Engineer: The surface this minibinder covers is mostly helical, a hydrophobic patch bordered by acidic and polar side chains. It belongs to a Colicin D immunity protein domain-containing protein from Clostridia.

Target: MDGIKFKKEILNQIRRYLKGEITKEEYYDIAEPFYSEYADCCNDEIFKNKFFETVVNACIYYIDEPGLTPEIKEKEFYKELNYAYKELEKLK

Starting binder: SLEVEIPRDIKYEALRLKILVERMHKAGELTDEEAERLLNILKDIYFGALDAKYAVIREERARQ

The predicted pose of the binder on its target:
Amino acid sequence: MDGIKFKKEILNQIRRYLKGEITKEEYYDIAEPFYSEYADCCNDEIFKNKFFETVVNACIYYIDEPGLTPEIKEKEFYKELNYAYKELEKLK
Amino acid sequence: SLEVEIPRDIKYEALRLKILVERMHKAGELTDEEAERLLNILKDIYFGALDAKYAVIREERARQ
Repeated sequence: MDGIKFKKEILNQIRRYLKGEITKEEYYDIAEPFYSEYADCCNDEIFKNKFFETVVNACIYYIDEPGLTPEIKEKEFYKELNYAYKELEKLK
Repeated sequence: SLEVEIPRDIKYEALRLKILVERMHKAGELTDEEAERLLNILKDIYFGALDAKYAVIREERARQ
């Protein structure tokens, strides 16, 4: 796994979620182990820092944040990942 | 199978603190240097917990 392929796959995973091909829960089941296994193959710290700033923040809508309905969590998670996709695509 | 303490709790707490630090920074309650230092610590905690979770999972799979 090289760094270009790593970034391409990160973007592909987000895009699959945004297109409705996978659920929020399926996204996390794919994305967490992938990042853990392959992030060290990528030397692009700007891209990885942006991931930390954006995709990681969306995680609050996956975990049991009190006071939010499931419908609101789904909408906000979509908005956060859509924003993350646009930011990360600039950095590919 | 082993019931490993979920690194997710540590990862989640790091995420909650990250969001708080970002909010405090936007409100002017932290300098740029203070926010950067705290966020770098939280990044190391977050990804360290993530890596610990999946290291345990890989070890369990290798034993089966």

How do the two meet?

Analyst: Every structure and outcome here is predicted, and none rests on a binding measurement. The binder uses two helices. On the first, Leu15 lies against target Val56, Cys59 and Ile60, while Lys11 and Arg16 form salt bridges with target Glu32 and Glu65, respectively. On the second, Tyr46 and Phe47 cover target Phe52 and Val56. Each variant is built on and compared with the best design so far, the reference. Residues are the binder's unless I call them the target's.

Engineer: What do L50D, K53A and R58K do on the second helix?

Analyst: They make a much poorer predicted binder. Leu50 rests against target Glu32 and Ser36; aspartate hydrogen-bonds to that serine but puts a negative charge beside the glutamate. Ala53 also gives up a salt bridge to target Glu32. Lys58 gains one with target Glu37, apparently too little compensation.

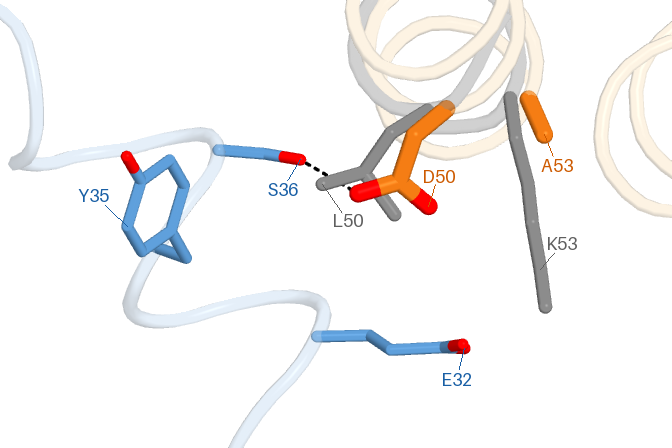
L50D and K53A are shown near target Glu32, Tyr35 and Ser36, with old side chains gray, new ones orange and target residues blue. Here and below, any dashes link polar atoms that lie close in one sampled model; only those that persist from model to model count as bonds in the text.

Engineer: And L42Y with K43V, earlier in that helix?

Analyst: This is a far poorer predicted binder. In the reference, Leu42 grazes target Phe52, while Lys43 lies against that ring and hydrogen-bonds to target Asn49. The variant has no reliable placement. Valine's lack of a polar tip or tyrosine's bulk could be responsible.

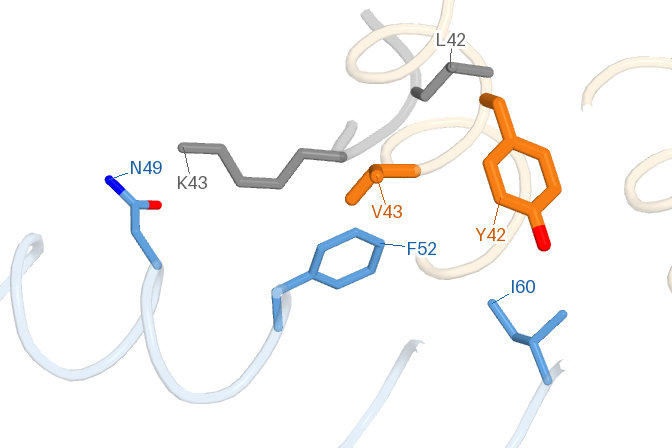
K43V and L42Y appear with target Asn49, Phe52 and Ile60.

Engineer: How about L15R and Y54I, one on each helix?

Analyst: The pair gives a much poorer predicted binder, with no dependable pose. Arginine brings a charge to the hydrophobic patch under Leu15, where burial is probably costly. Isoleucine also cannot make Tyr54's hydrogen bond to target Glu32.

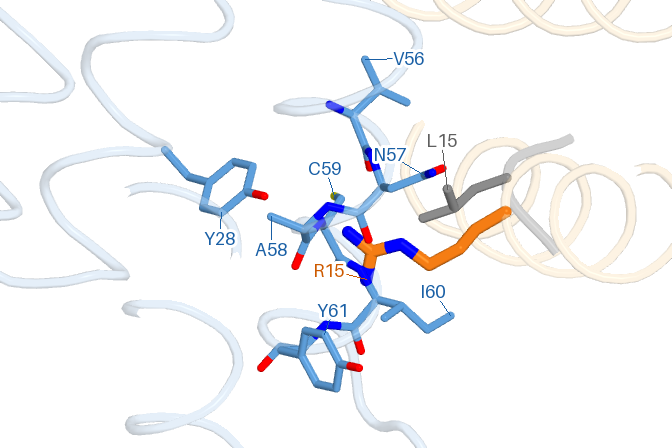
L15R is laid onto the reference pose near target Val56, Cys59 and Ile60.

Engineer: What comes of L50K with D51H?

Analyst: A far poorer predicted binder, whose position on the target is uncertain. Lysine might seem suited to target Glu32, but it replaces a leucine that already fits there, and histidine replaces the aspartate that hydrogen-bonds to target Ser36. Opposite charge alone appears insufficient.

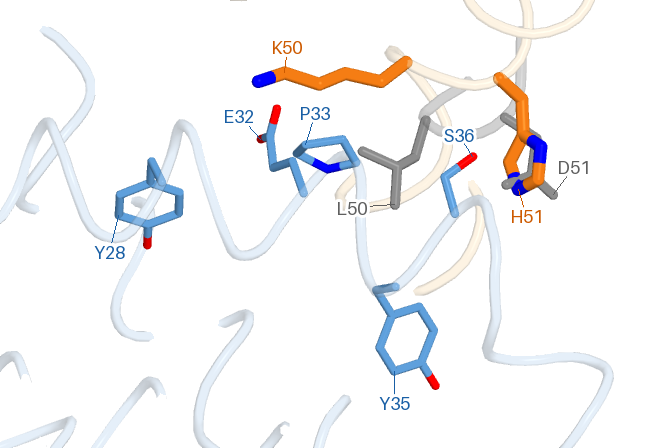
L50K and D51H are overlaid on the reference pose beside target Glu32, Pro33 and Ser36.

Engineer: What about P7L and K26E on the first helix, plus A55R on the second?

Analyst: That is a better predicted binder, and it becomes the reference. None of these positions touches the target steadily, before or after, and Tyr12 loses its hydrogen bond to target Glu65. The contacts do not explain the gain.

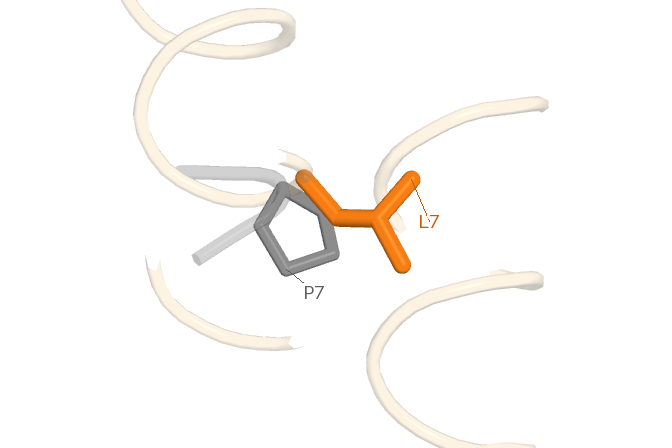
P7L is shown with no target residue near enough to draw.

Engineer: How do Y12A and E22Q fare on the first helix?

Analyst: The variant is about as good a predicted binder, so the reference stays. Alanine still touches target Ile63, and glutamine preserves the hydrogen bond to target Asn57. This suggests that neither the ring at 12 nor the charge at 22 is essential.

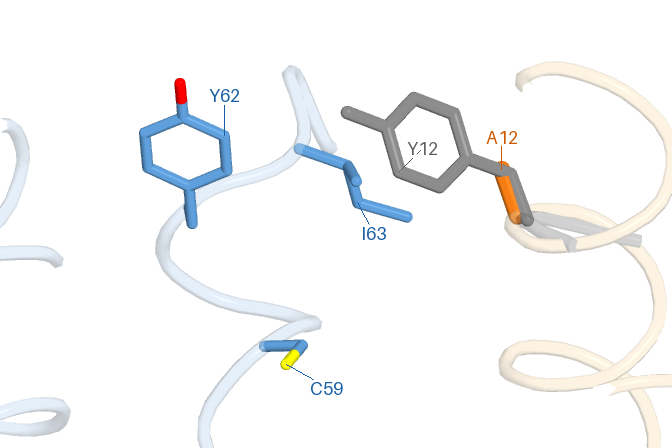
Y12A appears beside target Cys59, Tyr62 and Ile63.

Engineer: Suppose two tyrosines come in, E22Y and F47Y?

Analyst: The result is a poorer predicted binder. Tyr22 leans on target Asn57 without the former hydrogen bond. Tyr47 keeps phenylalanine's contacts with target Tyr35 and Phe52, but adds a hydroxyl among aromatic rings. Either change might outweigh the gains elsewhere, which include a hydrogen bond from Lys11 to target Tyr28.

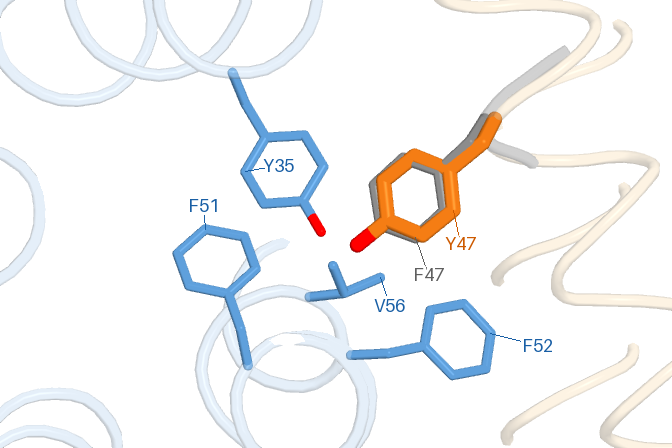
F47Y is shown among target Tyr35, Phe51, Phe52 and Val56.

Engineer: And E22Q paired with L39Y?

Analyst: It is a poorer predicted binder than the reference. Gln22 retains the bond to target Asn57, and Tyr39, on the second helix, settles against target Phe52, which leucine only brushes. Since E22Q is tolerated alongside Y12A, suspicion falls on the tyrosine, though its contacts reveal no fault.

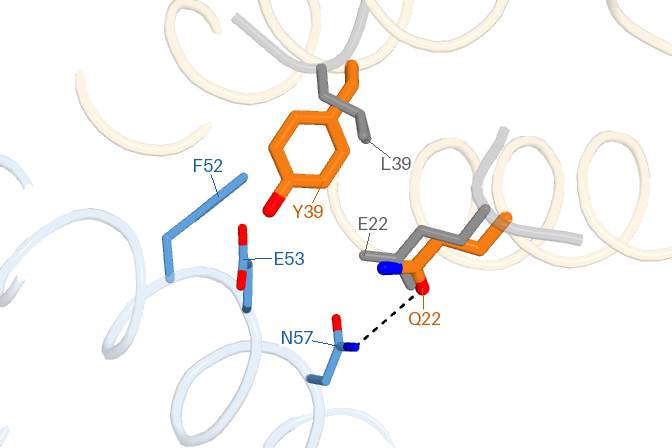
L39Y and E22Q appear with target Phe52, Glu53 and Asn57.

Engineer: What happens with K18T and K53R?

Analyst: They yield a much poorer predicted binder that cannot be placed with confidence. Lys18, on the first helix, lies along target Phe52 and hydrogen-bonds to its backbone and to target Asn57. Threonine is probably too short for that. Arginine keeps the charge facing target Glu32, although its different shape may also matter.

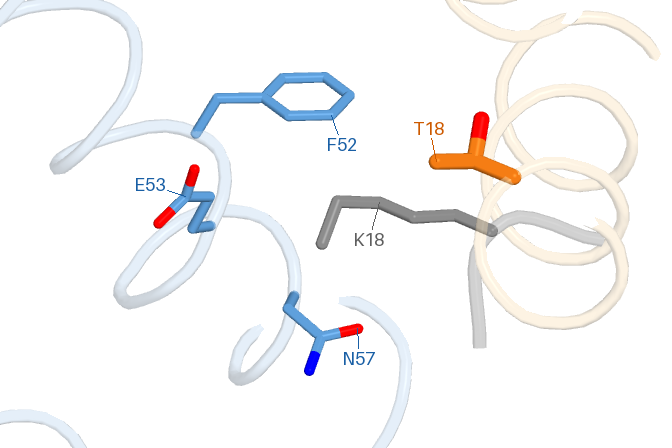
K18T is shown near target Phe52, Glu53 and Asn57.

Engineer: Where do L15H and Y46L leave the design?

Analyst: It becomes a far poorer predicted binder, without a trustworthy pose. Leu15 and Tyr46 meet target Val56 from different helices. A more polar histidine and a smaller leucine plausibly weaken that shared hydrophobic cover.

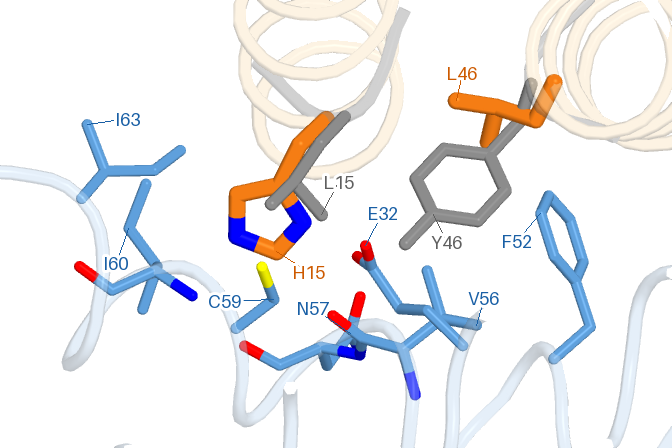
L15H and Y46L are laid onto the reference pose around target Phe52, Val56, Cys59 and Ile60.

Engineer: What of L39A with L50K?

Analyst: That too is a much poorer predicted binder, and its placement is unresolved. Leu39 only skims target Phe52, whereas Leu50 sits against target Glu32 and Ser36. Every variant with a charge at 50 fares badly, suggesting a nonpolar preference, but each carries other edits.

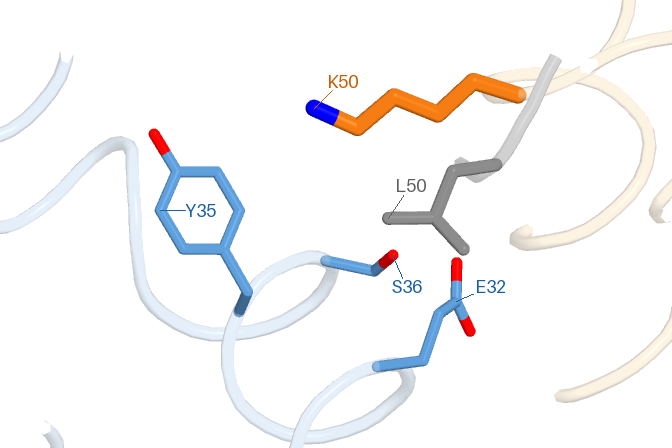
L50K appears beside target Glu32, Tyr35 and Ser36.

Engineer: How does the first helix take K18V and I19L?

Analyst: A far poorer predicted binder results. Val18 still touches target Phe52 but loses the hydrogen bonds to its backbone and to target Asn57. Leu19 hardly reaches target Ile60, where isoleucine rests, and Glu22 also loses its bond to target Asn57. Hydrophobic contact at 18 seems an inadequate substitute for lysine's polar tip.

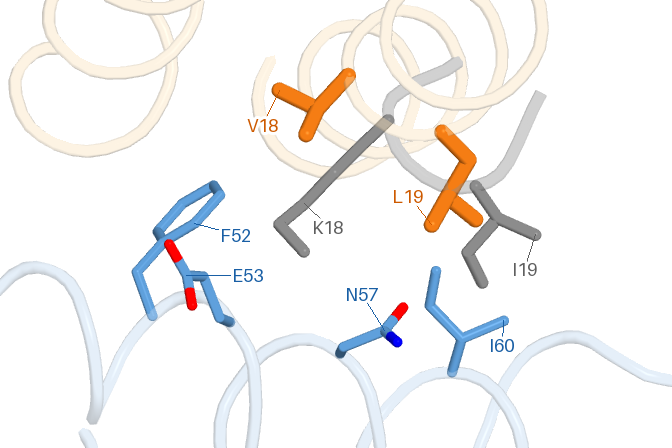
K18V and I19L are shown with target Phe52, Glu53, Asn57 and Ile60.

Engineer: What do E22H and Y54V bring?

Analyst: They give a better predicted binder, and both are carried forward. His22 hydrogen-bonds to target Glu53 instead of target Asn57. Val54 stays against target Pro33 and Ser36 but gives up tyrosine's contacts with target Glu32. Elsewhere, Tyr12 regains target Ile60 and Glu65, Phe47 reaches target Phe51, and Leu50 leaves target Ser36. Removing a negative charge near target Glu53 may help, but neither edit can take sole credit.

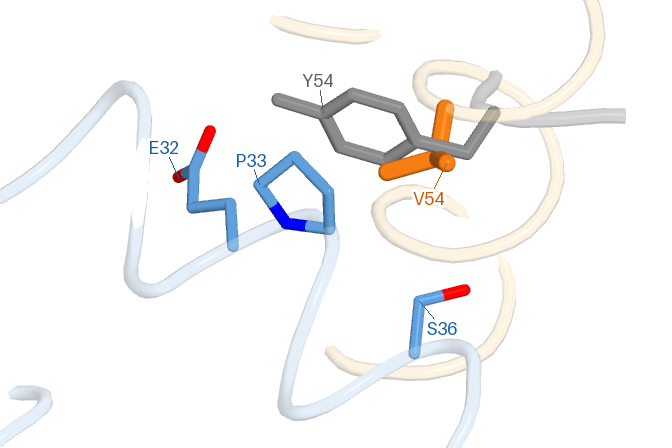
Y54V appears next to target Glu32, Pro33 and Ser36.

Engineer: And Y12R, Y46R and K53V together?

Analyst: The combination is a much poorer predicted binder, with no settled pose. Arginines replace rings that cover target Ile60 and Ile63 on one side and target Phe52 and Val56 on the other. Valine cannot form the salt bridge to target Glu32. Positive charge probably lands on hydrophobic surface while leaving an acidic partner.

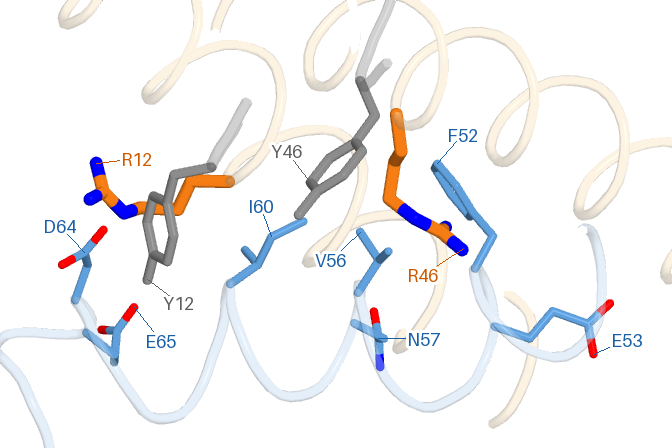
Y46R and Y12R are shown with target Phe52, Val56, Ile60 and Glu65.

Engineer: How does Y12N with D51L compare?

Analyst: It is a far poorer predicted binder. Asn12 keeps contact with target Ile63 but loses target Ile60 and Glu65, and Ile19 also slips off target Ile60. Leu51 touches target Ser36 without aspartate's hydrogen bond. Given the earlier tolerance of Ala12, that missing bond is a plausible cause, though asparagine may contribute.

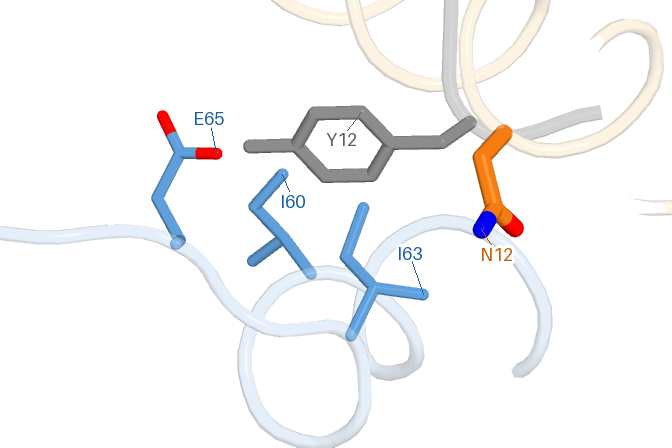
Y12N appears near target Ile60, Ile63 and Glu65.

Engineer: What about Y12I with L42A?

Analyst: This variant is a better predicted binder and takes over as the reference. Ile12 rests on target Cys59, replacing tyrosine's contacts with target Ile60, Ile63 and Glu65. Ala42, like leucine, only grazes target Phe52. A compact hydrophobic group may suit the cysteine, or alanine may favor the second helix; the effects cannot be separated.

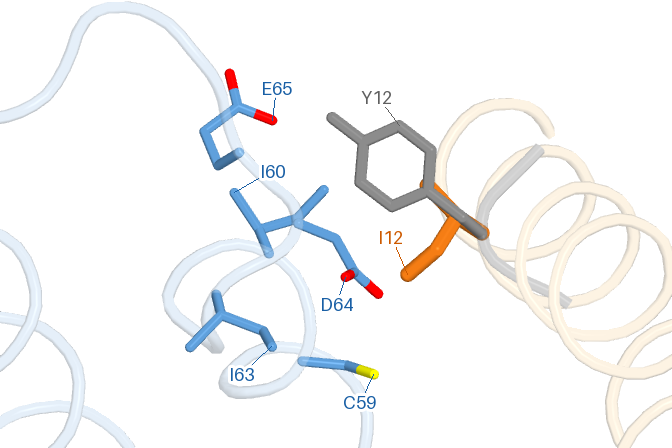
Y12I is shown beside target Cys59, Ile60, Ile63 and Glu65.

Engineer: What follows from K43H and F47T?

Analyst: A much poorer predicted binder, lacking any reliable placement. Phe47 nestles among target Tyr35, Phe51 and Phe52, and Lys43 lies against the last of these. Small, polar threonine is unlikely to fill that aromatic site, and histidine may not reproduce lysine's flexible reach.

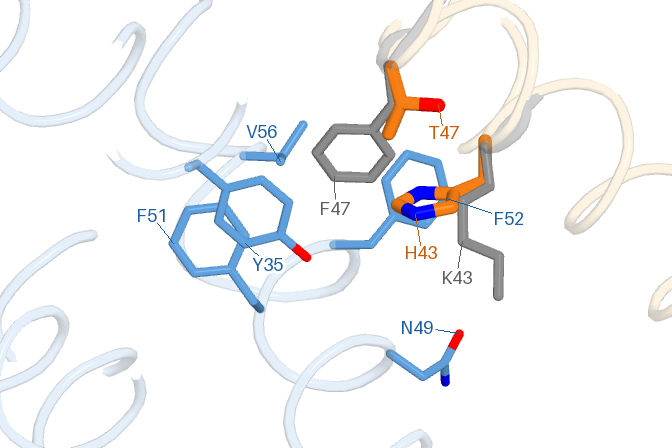
F47T and K43H are overlaid on the reference pose near target Tyr35, Phe51 and Phe52.

Engineer: And L15Y with Y46V?

Analyst: These make a far poorer predicted binder, and the pose shifts. Tyr15 leaves target Val56 and reaches target Tyr61, while Val46 trades target Val56 for target Ile60. Lys18 loses its hold on target Phe52, and His22 its bond to target Glu53. Moving bulk from one helix to the other seems to pull neighboring contacts out of register.

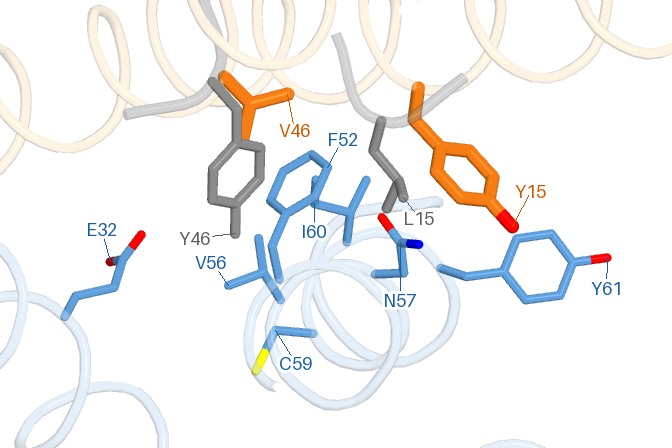
L15Y and Y46V appear with target Phe52, Val56, Ile60 and Tyr61.

Engineer: Which design is best overall?

Analyst: The one carrying P7L, Y12I, E22H, K26E, L42A, Y54V and A55R. It is a far better predicted binder than the start, and its interface is modelled with confidence.

Final binder: SLEVEILRDIKIEALRLKILVHRMHEAGELTDEEAERLLNIAKDIYFGALDAKVRVIREERARQ

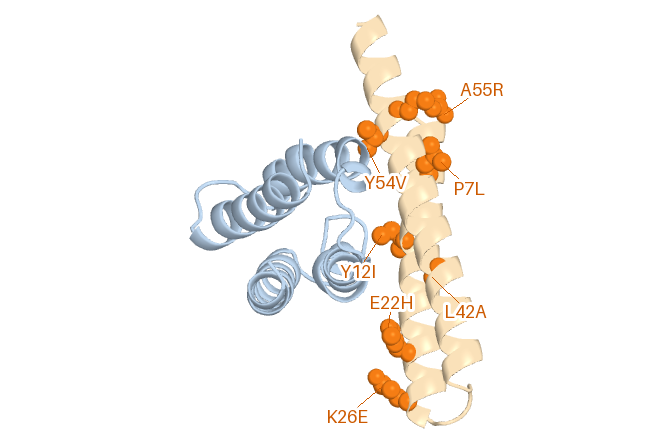
The whole final complex shows the target in pale blue and the binder in pale orange, with side chains that differ from the start as orange spheres.

Engineer: So what does this target want from a binder?

Analyst: The predictions favor a closely fitted hydrophobic center: leucine at 15 against target Val56 and Ile60, and aromatic rings at 46 and 47 around target Phe52. Beside it, they favor a long hydrogen-bond donor, Lys18, reaching target Asn57 and the backbone of target Phe52. At the acidic rim, Lys11 and Lys53 pair with target Glu32, Arg16 with target Glu65, and Arg58 with target Glu37. Nonpolar Leu50 lies against target Glu32, and Asp51 hydrogen-bonds to target Ser36.

Positions 12, 22 and 54 allow more variety, with isoleucine, histidine and valine in the favored combination. The predictions argue against charge at 15, 46 or 50, short side chains at 18 or 47, and swapping bulk between 15 and 46. Because the edits always come in groups, each single-position preference remains an inference.